# Editing an antibody Fv against a Gigaspora MD-2-related protein

The target was the MD-2-related lipid-recognition domain-containing protein from Gigaspora.

Target sequence: MLYMANANDPFIPCEDGTLMNSVFWDPDPLGGPGSSVSFNILQRFDNPTAEATLEFAFLDANSKHTSGVTYNLIPNTTNINFTYPMLVPQFLPPQYIVQVQVVEAEGIGDPVVLCCVRFPRFG

Starting Fv, numbered sequentially along each chain: VH: QVQLVESGGGVVQPGRSLRLSCAASGFTLSDTATHWVRQAPGKGLEWVAVIGRDESKKYYADSVKGRFTISRDNSKNTLYLQMNSLRAEDTAVYYCAREGQVKNARVLAFDIWGQGTMVTVSS VL: DIQMTQSPSTLSASVGDRVTITCRASQSVYDELAWYQQKPGKAPKLLIYKASTLQSGVPLRFSGSGSGTEFTLTISSLQPDDFATYYCQQYRSGLTFGQGTKVEIK

Here is the predicted structure of the unmutated complex.
């Protein structure tokens, strides 16, 4: 489904991982620093996850990470259907990217991106 | 009641070998990942090695790769660090440390530490 | 490797002072950051994990904040037991510690 991961158009692909099925947040545009935002995530996995995390990041216009939070998935997750509360970062540049991804990591090893999506925003 | 106790430290010449032991009580080592962390005199903390719940999952800091081997004897509930080809820069207090048991979080932080054992490498 | 830089290196304070220690990461660690307290001749003690979650048994005067690359540890009212060295540690990719911040009696 071409629009399952992009309820908040426009979106762009990440460098790694498959496109996420459905990512939506409210409010869009984001409120001021420290205000609340809710992310609605629908994601199915062909294989149950192991040590996986759902990760939210705010990138600058050059795709450099400025802030982010993680939520652990329980072992053997086959789908996500949940709403995640967040606070808007205190320092958000005028042009930014909202990135949502699921990664797996084994202990201290580097994370492997399972799925990812990015949403450019202006102003 | 949860405790880690290191032993086997001492003074050795460069190029020699030493084996450290870490005895656990009040919990089972095979239920968690356990690490070695060292601290040179008057210096900060440096991560050294980890063995996972799965004994085949072993990772080392670059500074010790090929010289140190982490292992675990589940029947004795004891962690080991075999240190070969010791160098002066390996001089430190060596701690064993347990990963925290945190529900719904990937946490590679250490909630239980031993008191440490001193290794001095000098000619 | 993710480098962790603490500031200040040393801090002089009096009982009752509000103390703030800063930790910067060379790249984003999201919220995968811990803080430790260490007294001379003792093992480190975990204070905070996941940037802001207080470890069980740690006094409420300790708090942590931040995400991404910049983090703070705050002691709201310094007590005699709090004179120690404090370390941050990231666990996003590998495990690296800051160089430490020593809190001394003024």
């Amino acid at each position: 489904m071409l629009y399952m991961a992009n309820a908040n158009d426009p979106f762009i692909p990440c460098e790694d991982g498959t496109l996420m099925n459905s990512v939506f947040w409210d409010p869009d545009p984001l409120g001021g620093p420290g205000s609340s935002v809710s992310f609605n995530i629908l994601q199915r996995f062909d294989n149950p996850t192991a040590e996986a995390t759902l990760e939210f990041a705010f990138l600058d216009a050059n795709s450099k990470h400025t802030s982010g939070v993680t939520y652990n998935l329980i072992p053997n997750t086959t789908n996500i259907n949940f709403t995640y509360p967040m606070l808007v970062p205190q320092f958000l540049p005028p042009q930014y990217i909202v990135q949502v991804q699921v990664v797996e990591a084994e202990g201290i090893g580097d994370p492997v991106v399972l799925c990812c999506v990015r949403f450019p925003r202006f102003g | 009641q949860v405790q880690l106790v290191e032993s086997g430290g001492g003074v050795v010449q460069p190029g020699r070998s030493l084996r450290l032991s870490c005895a656990a009580s009040g919990f089972t080592l095979s239920d968690t990942a356990t690490h070695w962390v060292r601290q040179a005199p008057g210096k900060g903390l440096e991560w050294v090695a980890v063995i996972g719940r799965d004994e085949s999952k072993k990772y080392y800091a670059d500074s010790v790769k090929g010289r140190f081997t982490i292992s675990r004897d589940n029947s004795k509930n004891t962690l080991y660090l075999q240190m070969n080809s010791l160098r002066a820069e390996d001089t430190a207090v060596y701690y064993c440390a347990r990963e925290g048991q945190v529900k719904n979080a990937r946490v590679l932080a250490f909630d239980i530490w031993g008191q440490g054992t001193m290794v001095t490498v000098s000619s | 490797d993710i480098q962790m830089t603490q500031s200040p290196s040393t801090l002089s304070a009096s009982v009752g002072d509000r103390v703030t220690i800063t930790c910067r990461a060379s790249q984003s660690v999201y919220d995968e950051l811990a803080w430790y307290q260490q007294k001379p001749g003792k093992a480190p003690k975990l204070l905070i994990y996941k940037a802001s979650t207080l470890q069980s048994g740690v006094p409420l005067r300790f708090s942590g904040s931040g995400s991404g690359t910049e983090f703070t540890l705050t002691i709201s009212s310094l007590q005699p037991d709090d004179f120690a060295t404090y370390y941050c540690q990231q666990y996003r990719s590998g495990l690296t510690f800051g160089q430490g911040t020593k809190v001394e009696i003024k």

All complexes were modelled and all binding outcomes predicted from them; nothing was measured.

## The VH loops and VL CDR1

Design 1 carried VH Y59N, at a CDR2 tyrosine that rested against target I108. Predicted binding was reduced, so the starting Fv remained the reference, the best design so far. The variant could not be placed reliably on the target. A small polar amide was probably a poor substitute for a ring covering the hydrophobic isoleucine.

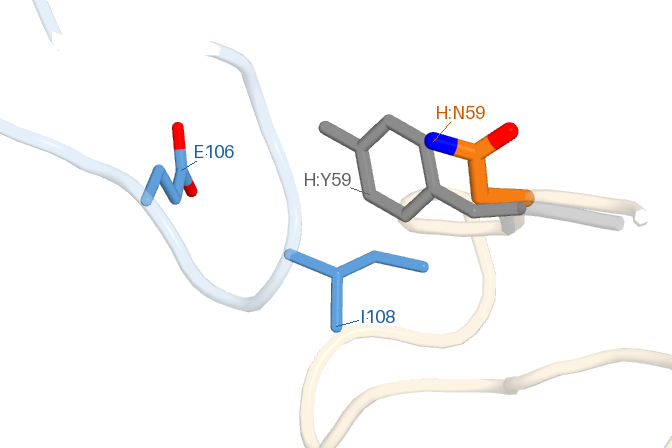
VH Y59N is shown with target E106 and I108, with the old side chain gray, the new one orange and target residues blue. Throughout, dashed lines are the polar contacts of just the one model drawn; only those that persist from model to model count as bonds in the text.

Design 2 combined VH T32I + VH G100S, in CDR1 and CDR3, where neither original residue touched the target consistently. The pair was predicted to be neutral and was not kept. VL Y30 gained a hydrogen bond to target Q99, but neither new side chain found a lasting partner, which may explain why so little changed.

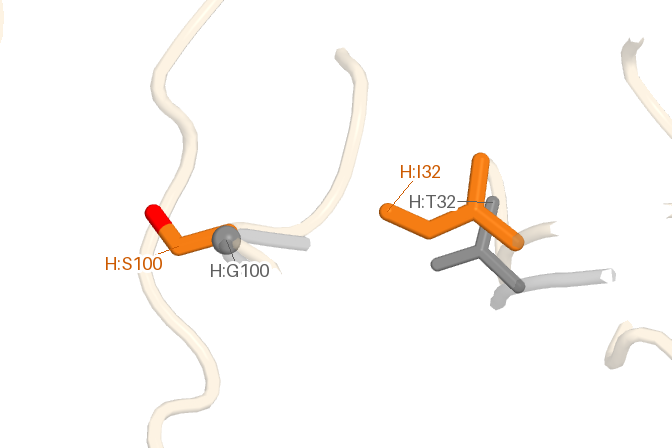
VH T32I + VH G100S is shown, with no target residue near enough to draw.

Design 3 made VL Y30N in CDR1. The tyrosine had lain across target E55, A57, H65, G68 and T70 and hydrogen-bonded to H65. The modelled interaction became much weaker, and the edit was dropped. No dependable binding geometry emerged, leaving it unclear whether losing the ring or introducing a polar amide was responsible.

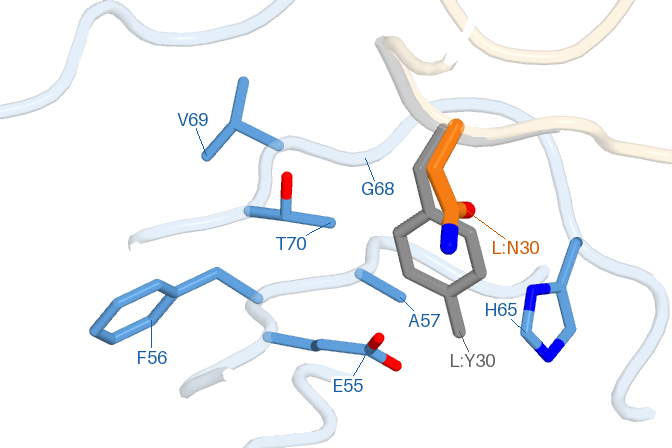
VL Y30N is laid onto the earlier design's pose, near target E55, A57, H65, G68 and T70.

Design 4 paired VH G52Y + VL D31E. The glycine, in CDR2, had no persistent contact, while the aspartate, in CDR1, hydrogen-bonded to the backbone and side chain of target T70. Predicted binding improved, and this design became the reference.

VH Y52 now lay against target G107 and hydrogen-bonded to the backbone of target I108, while VH L108 also reached G107. VL E31 kept a hydrogen bond to target T70, although VL K50 lost one. Glycine leaves a loop's backbone accessible, which suits a flat ring bearing a hydroxyl. That fit plausibly helped, but neither edit was tested alone.

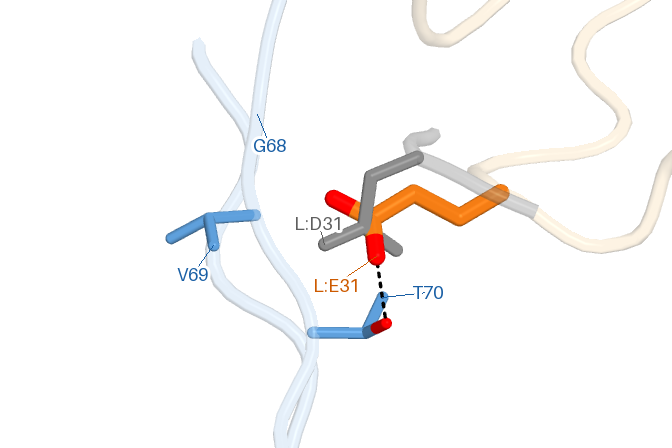
VL D31E is shown with target G68, V69 and T70.

## The CDR3 loops and the surface around target E55

Design 5 introduced VH N104W + VL R92Y, one in each CDR3. The asparagine had only grazed target N72 and P75, whereas the arginine formed a salt bridge with target E55 and leaned on P111. The pair was predicted to be strongly deleterious and was discarded. VH W104 settled against target I74 and P75, but VL Y92 made only marginal contacts. The lost charge pair probably outweighed any added hydrophobic contact, though the tryptophan could have carried its own cost.

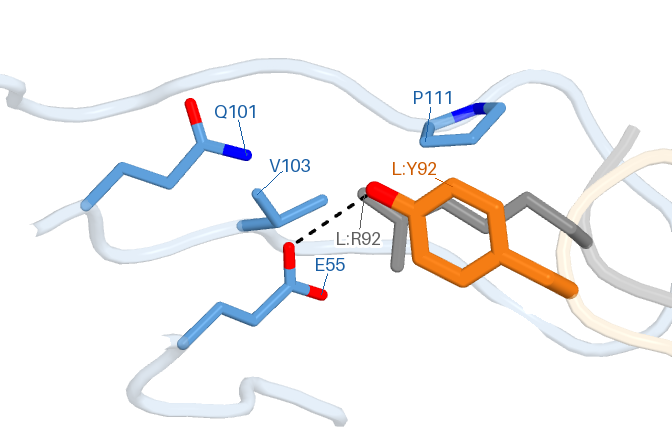
VL R92Y is shown with target E55, Q101, V103 and P111.

Design 6, VL R92L + VL S93R, replaced the same arginine and the neighbouring serine, which hydrogen-bonded to target D110. Predicted binding fell sharply, and the reference stood. The complex was too uncertain for contacts to be read. Leucine cannot form a salt bridge, and a positive charge one position along apparently did not compensate.

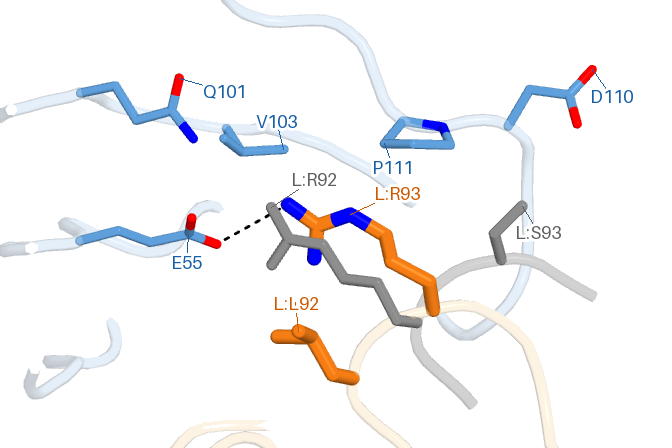
VL R92L + VL S93R is shown with target E55, Q101, V103, D110 and P111.

Design 7 carried VH L108I + VL Y30R. The CDR3 leucine had touched target G107 and I108. In the reference, the tyrosine contacted target E55, H65 and T70 and hydrogen-bonded to Q99 and Q101. These edits were predicted to impair binding severely and were dropped. No reliable pose was found. Branching nearer the backbone may have spoiled the fit at VH 108, or a second arginine near VL R92 may have been unfavorable.

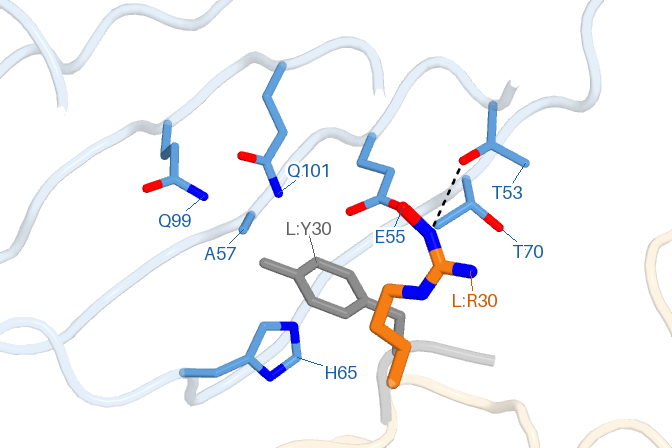
VL Y30R is shown with target residues including E55, H65, T70, Q99 and Q101.

Design 8 made the single edit VL R92K, at the arginine that engaged target E55 and P111. The modelled interaction grew far weaker, so the arginine stayed. The variant had no well-defined position on the target. Because lysine is also positive, charge alone seemed insufficient. Arginine's longer reach and flat guanidinium group, able to donate paired hydrogen bonds to a carboxylate, probably mattered.

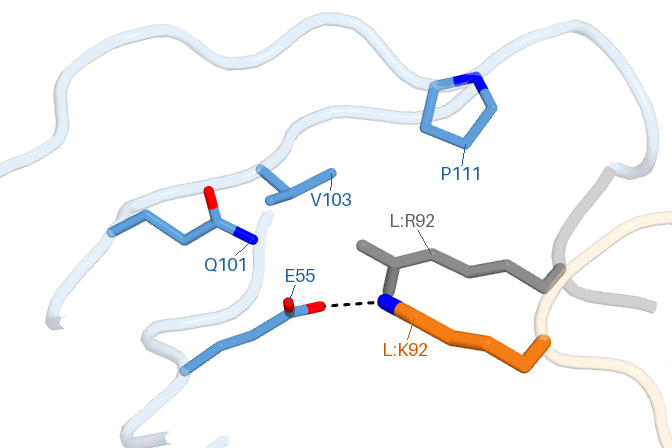
VL R92K is shown with target E55, Q101, V103 and P111.

Design 9 combined VL Y30I + VL S93K, replacing the ring over target E55, H65 and T70 and the serine bonded to target D110. The pair was predicted to be harmful and was not retained. VL I30 still touched target E55 and T70, but VL K93 only brushed D110 and P111. New contacts from VH A105 to target N72 and from VL E31 to target V69 were not enough. Losing the serine's hydrogen bond may have contributed, although the two effects could not be separated.

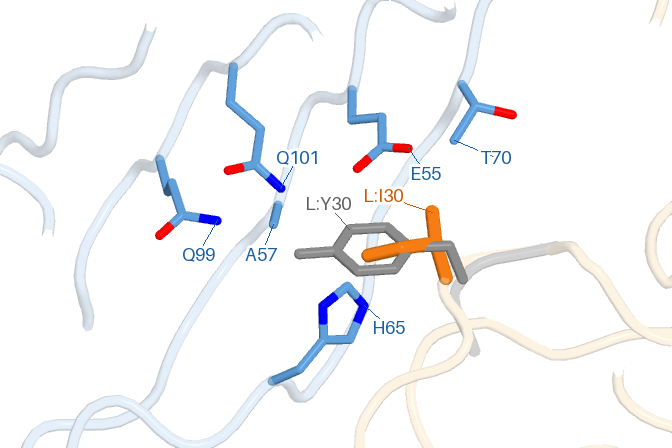
VL Y30I is shown with target E55, A57, H65, T70, Q99 and Q101.

Design 10 introduced VH R106K + VL S93M. This CDR3 arginine had rested on target A105 and hydrogen-bonded to the backbone of G107, while the serine bonded to target D110. Predicted binding was greatly reduced, and neither edit was kept. The model gave no trustworthy arrangement. Methionine lacks serine's hydroxyl and lysine is shorter than arginine, so either edit could have broken a link to this target loop.

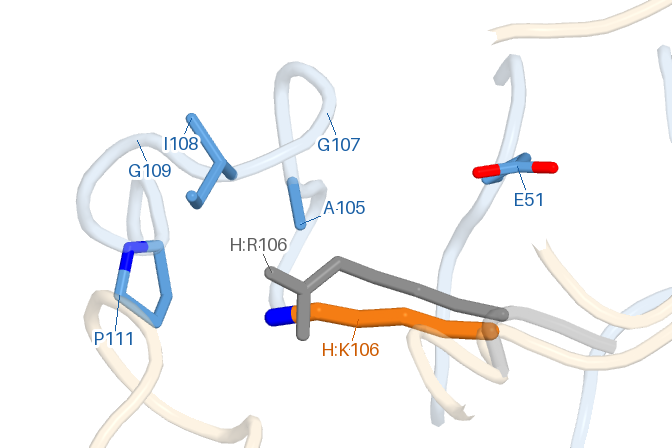
VH R106K is laid onto the earlier design's pose, near target E51, A105, G107 and I108.

Design 11 paired VL Y30A + VL R92K, changing two residues that both contacted target E55. The combination was predicted to be very harmful, and the reference was retained. Its placement on the target was again uncertain. The lysine alone had produced a similar loss, so this result said little about the alanine.

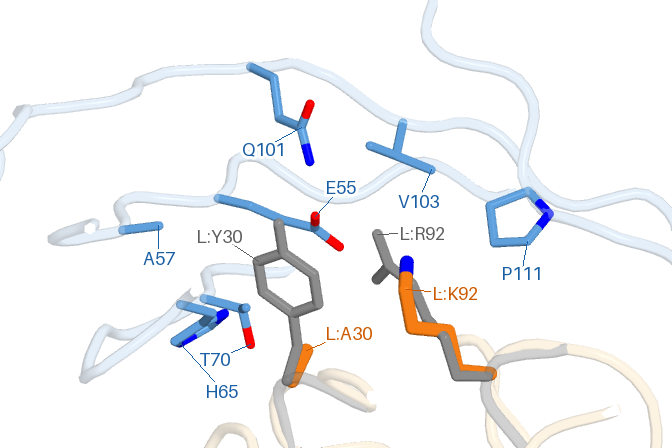
VL Y30A + VL R92K is laid onto the earlier design's pose, near target E55, H65, T70 and P111.

Design 12 made VL Y30A alone, removing the ring from target E55, H65 and T70 along with its hydrogen bonds to Q99 and Q101. The modelled interaction became stronger, making this the new reference.

The alanine scarcely reached the target. Elsewhere, VH A105 met target N72, VL E31 met target V69, and VL E32 no longer sat close to the like-charged target E55, although VL S28 lost its packing against target H65. A small nonpolar residue may have let the loop settle with less repulsion. Asparagine, though also smaller than tyrosine, might have left a polar group unsatisfied, but it was tested in an earlier background. Design 9 had shown similar shifts without a net benefit, perhaps because of its bulkier isoleucine or its second edit.

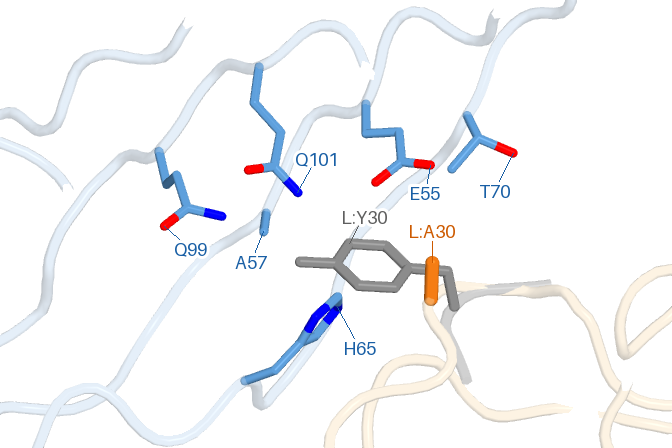
VL Y30A is shown with target E55, A57, H65, T70, Q99 and Q101.

## VH CDR3 and VL CDR2

Design 13 carried VH L108V + VL K50T. The leucine had covered target G107 and I108, and the CDR2 lysine hydrogen-bonded to the backbone of target T70. Predicted binding dropped steeply, and both edits were discarded. The valine hardly reached the target loop, and the threonine held no regular contact. Other contacts shifted both ways: VL G94, for example, gained a backbone hydrogen bond with target I108, while VH N104 left target P75. Both replacements were probably too short, though their shares of the loss were unknown.

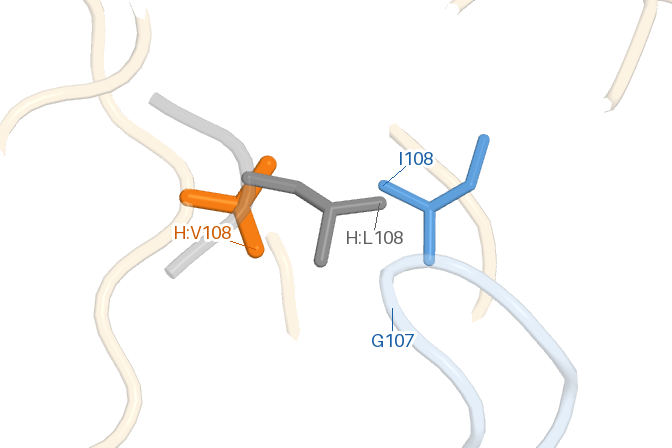
VH L108V is shown with target G107 and I108.

Design 14 combined VH G100I + VH K103I, at CDR3 positions without stable target contacts. The pair was predicted to be beneficial and became the reference. Neither isoleucine engaged the target consistently. VL S28 regained its packing against target H65, and VH A105 lost its contact with target N72. These changes did not explain the gain, though an effect on loop shape was possible.

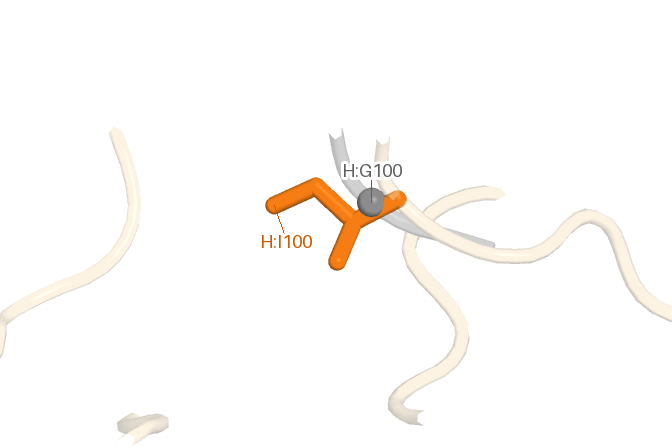
VH G100I is shown, with no target residue near enough to draw.

## The whole interface

Design 14 was the best overall, with predicted binding far stronger than at the start. It carried VH G52Y + VH G100I + VH K103I + VL Y30A + VL D31E.

Final sequence: VH: QVQLVESGGGVVQPGRSLRLSCAASGFTLSDTATHWVRQAPGKGLEWVAVIYRDESKKYYADSVKGRFTISRDNSKNTLYLQMNSLRAEDTAVYYCAREIQVINARVLAFDIWGQGTMVTVSS VL: DIQMTQSPSTLSASVGDRVTITCRASQSVAEELAWYQQKPGKAPKLLIYKASTLQSGVPLRFSGSGSGTEFTLTISSLQPDDFATYYCQQYRSGLTFGQGTKVEIK

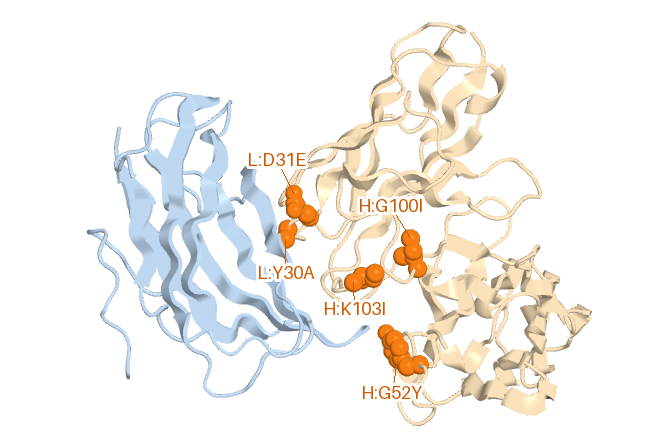
The final complex is shown with the target pale blue, the binder pale orange and the side chains that differ from the start as orange spheres.

The predictions favored an aromatic and hydrophobic cradle around target G107 and I108, formed in the confidently modelled final complex by VH W47, V50, Y52, Y59 and L108. Polar links surrounded it: VH K57 paired with target E106, VH R106 bonded to the backbone of target G107, and VL S93 bonded to target D110. Along the target's strands, the favored design placed arginine at VL 92 against E55, glutamate at VL 31 against T70, and a small alanine at VL 30, while VL S28, S67 and T69 hydrogen-bonded to target H65.

Single edits argued against lysine at VL 92 and asparagine at VH 59 or VL 30. Paired edits suggested, less certainly, keeping leucine at VH 108, arginine at VH 106, lysine at VL 50 and serine at VL 93, and using isoleucines at VH 100 and 103. Extensive contact did not always make a residue necessary: at VL 30, the predictions preferred alanine to a well-connected tyrosine.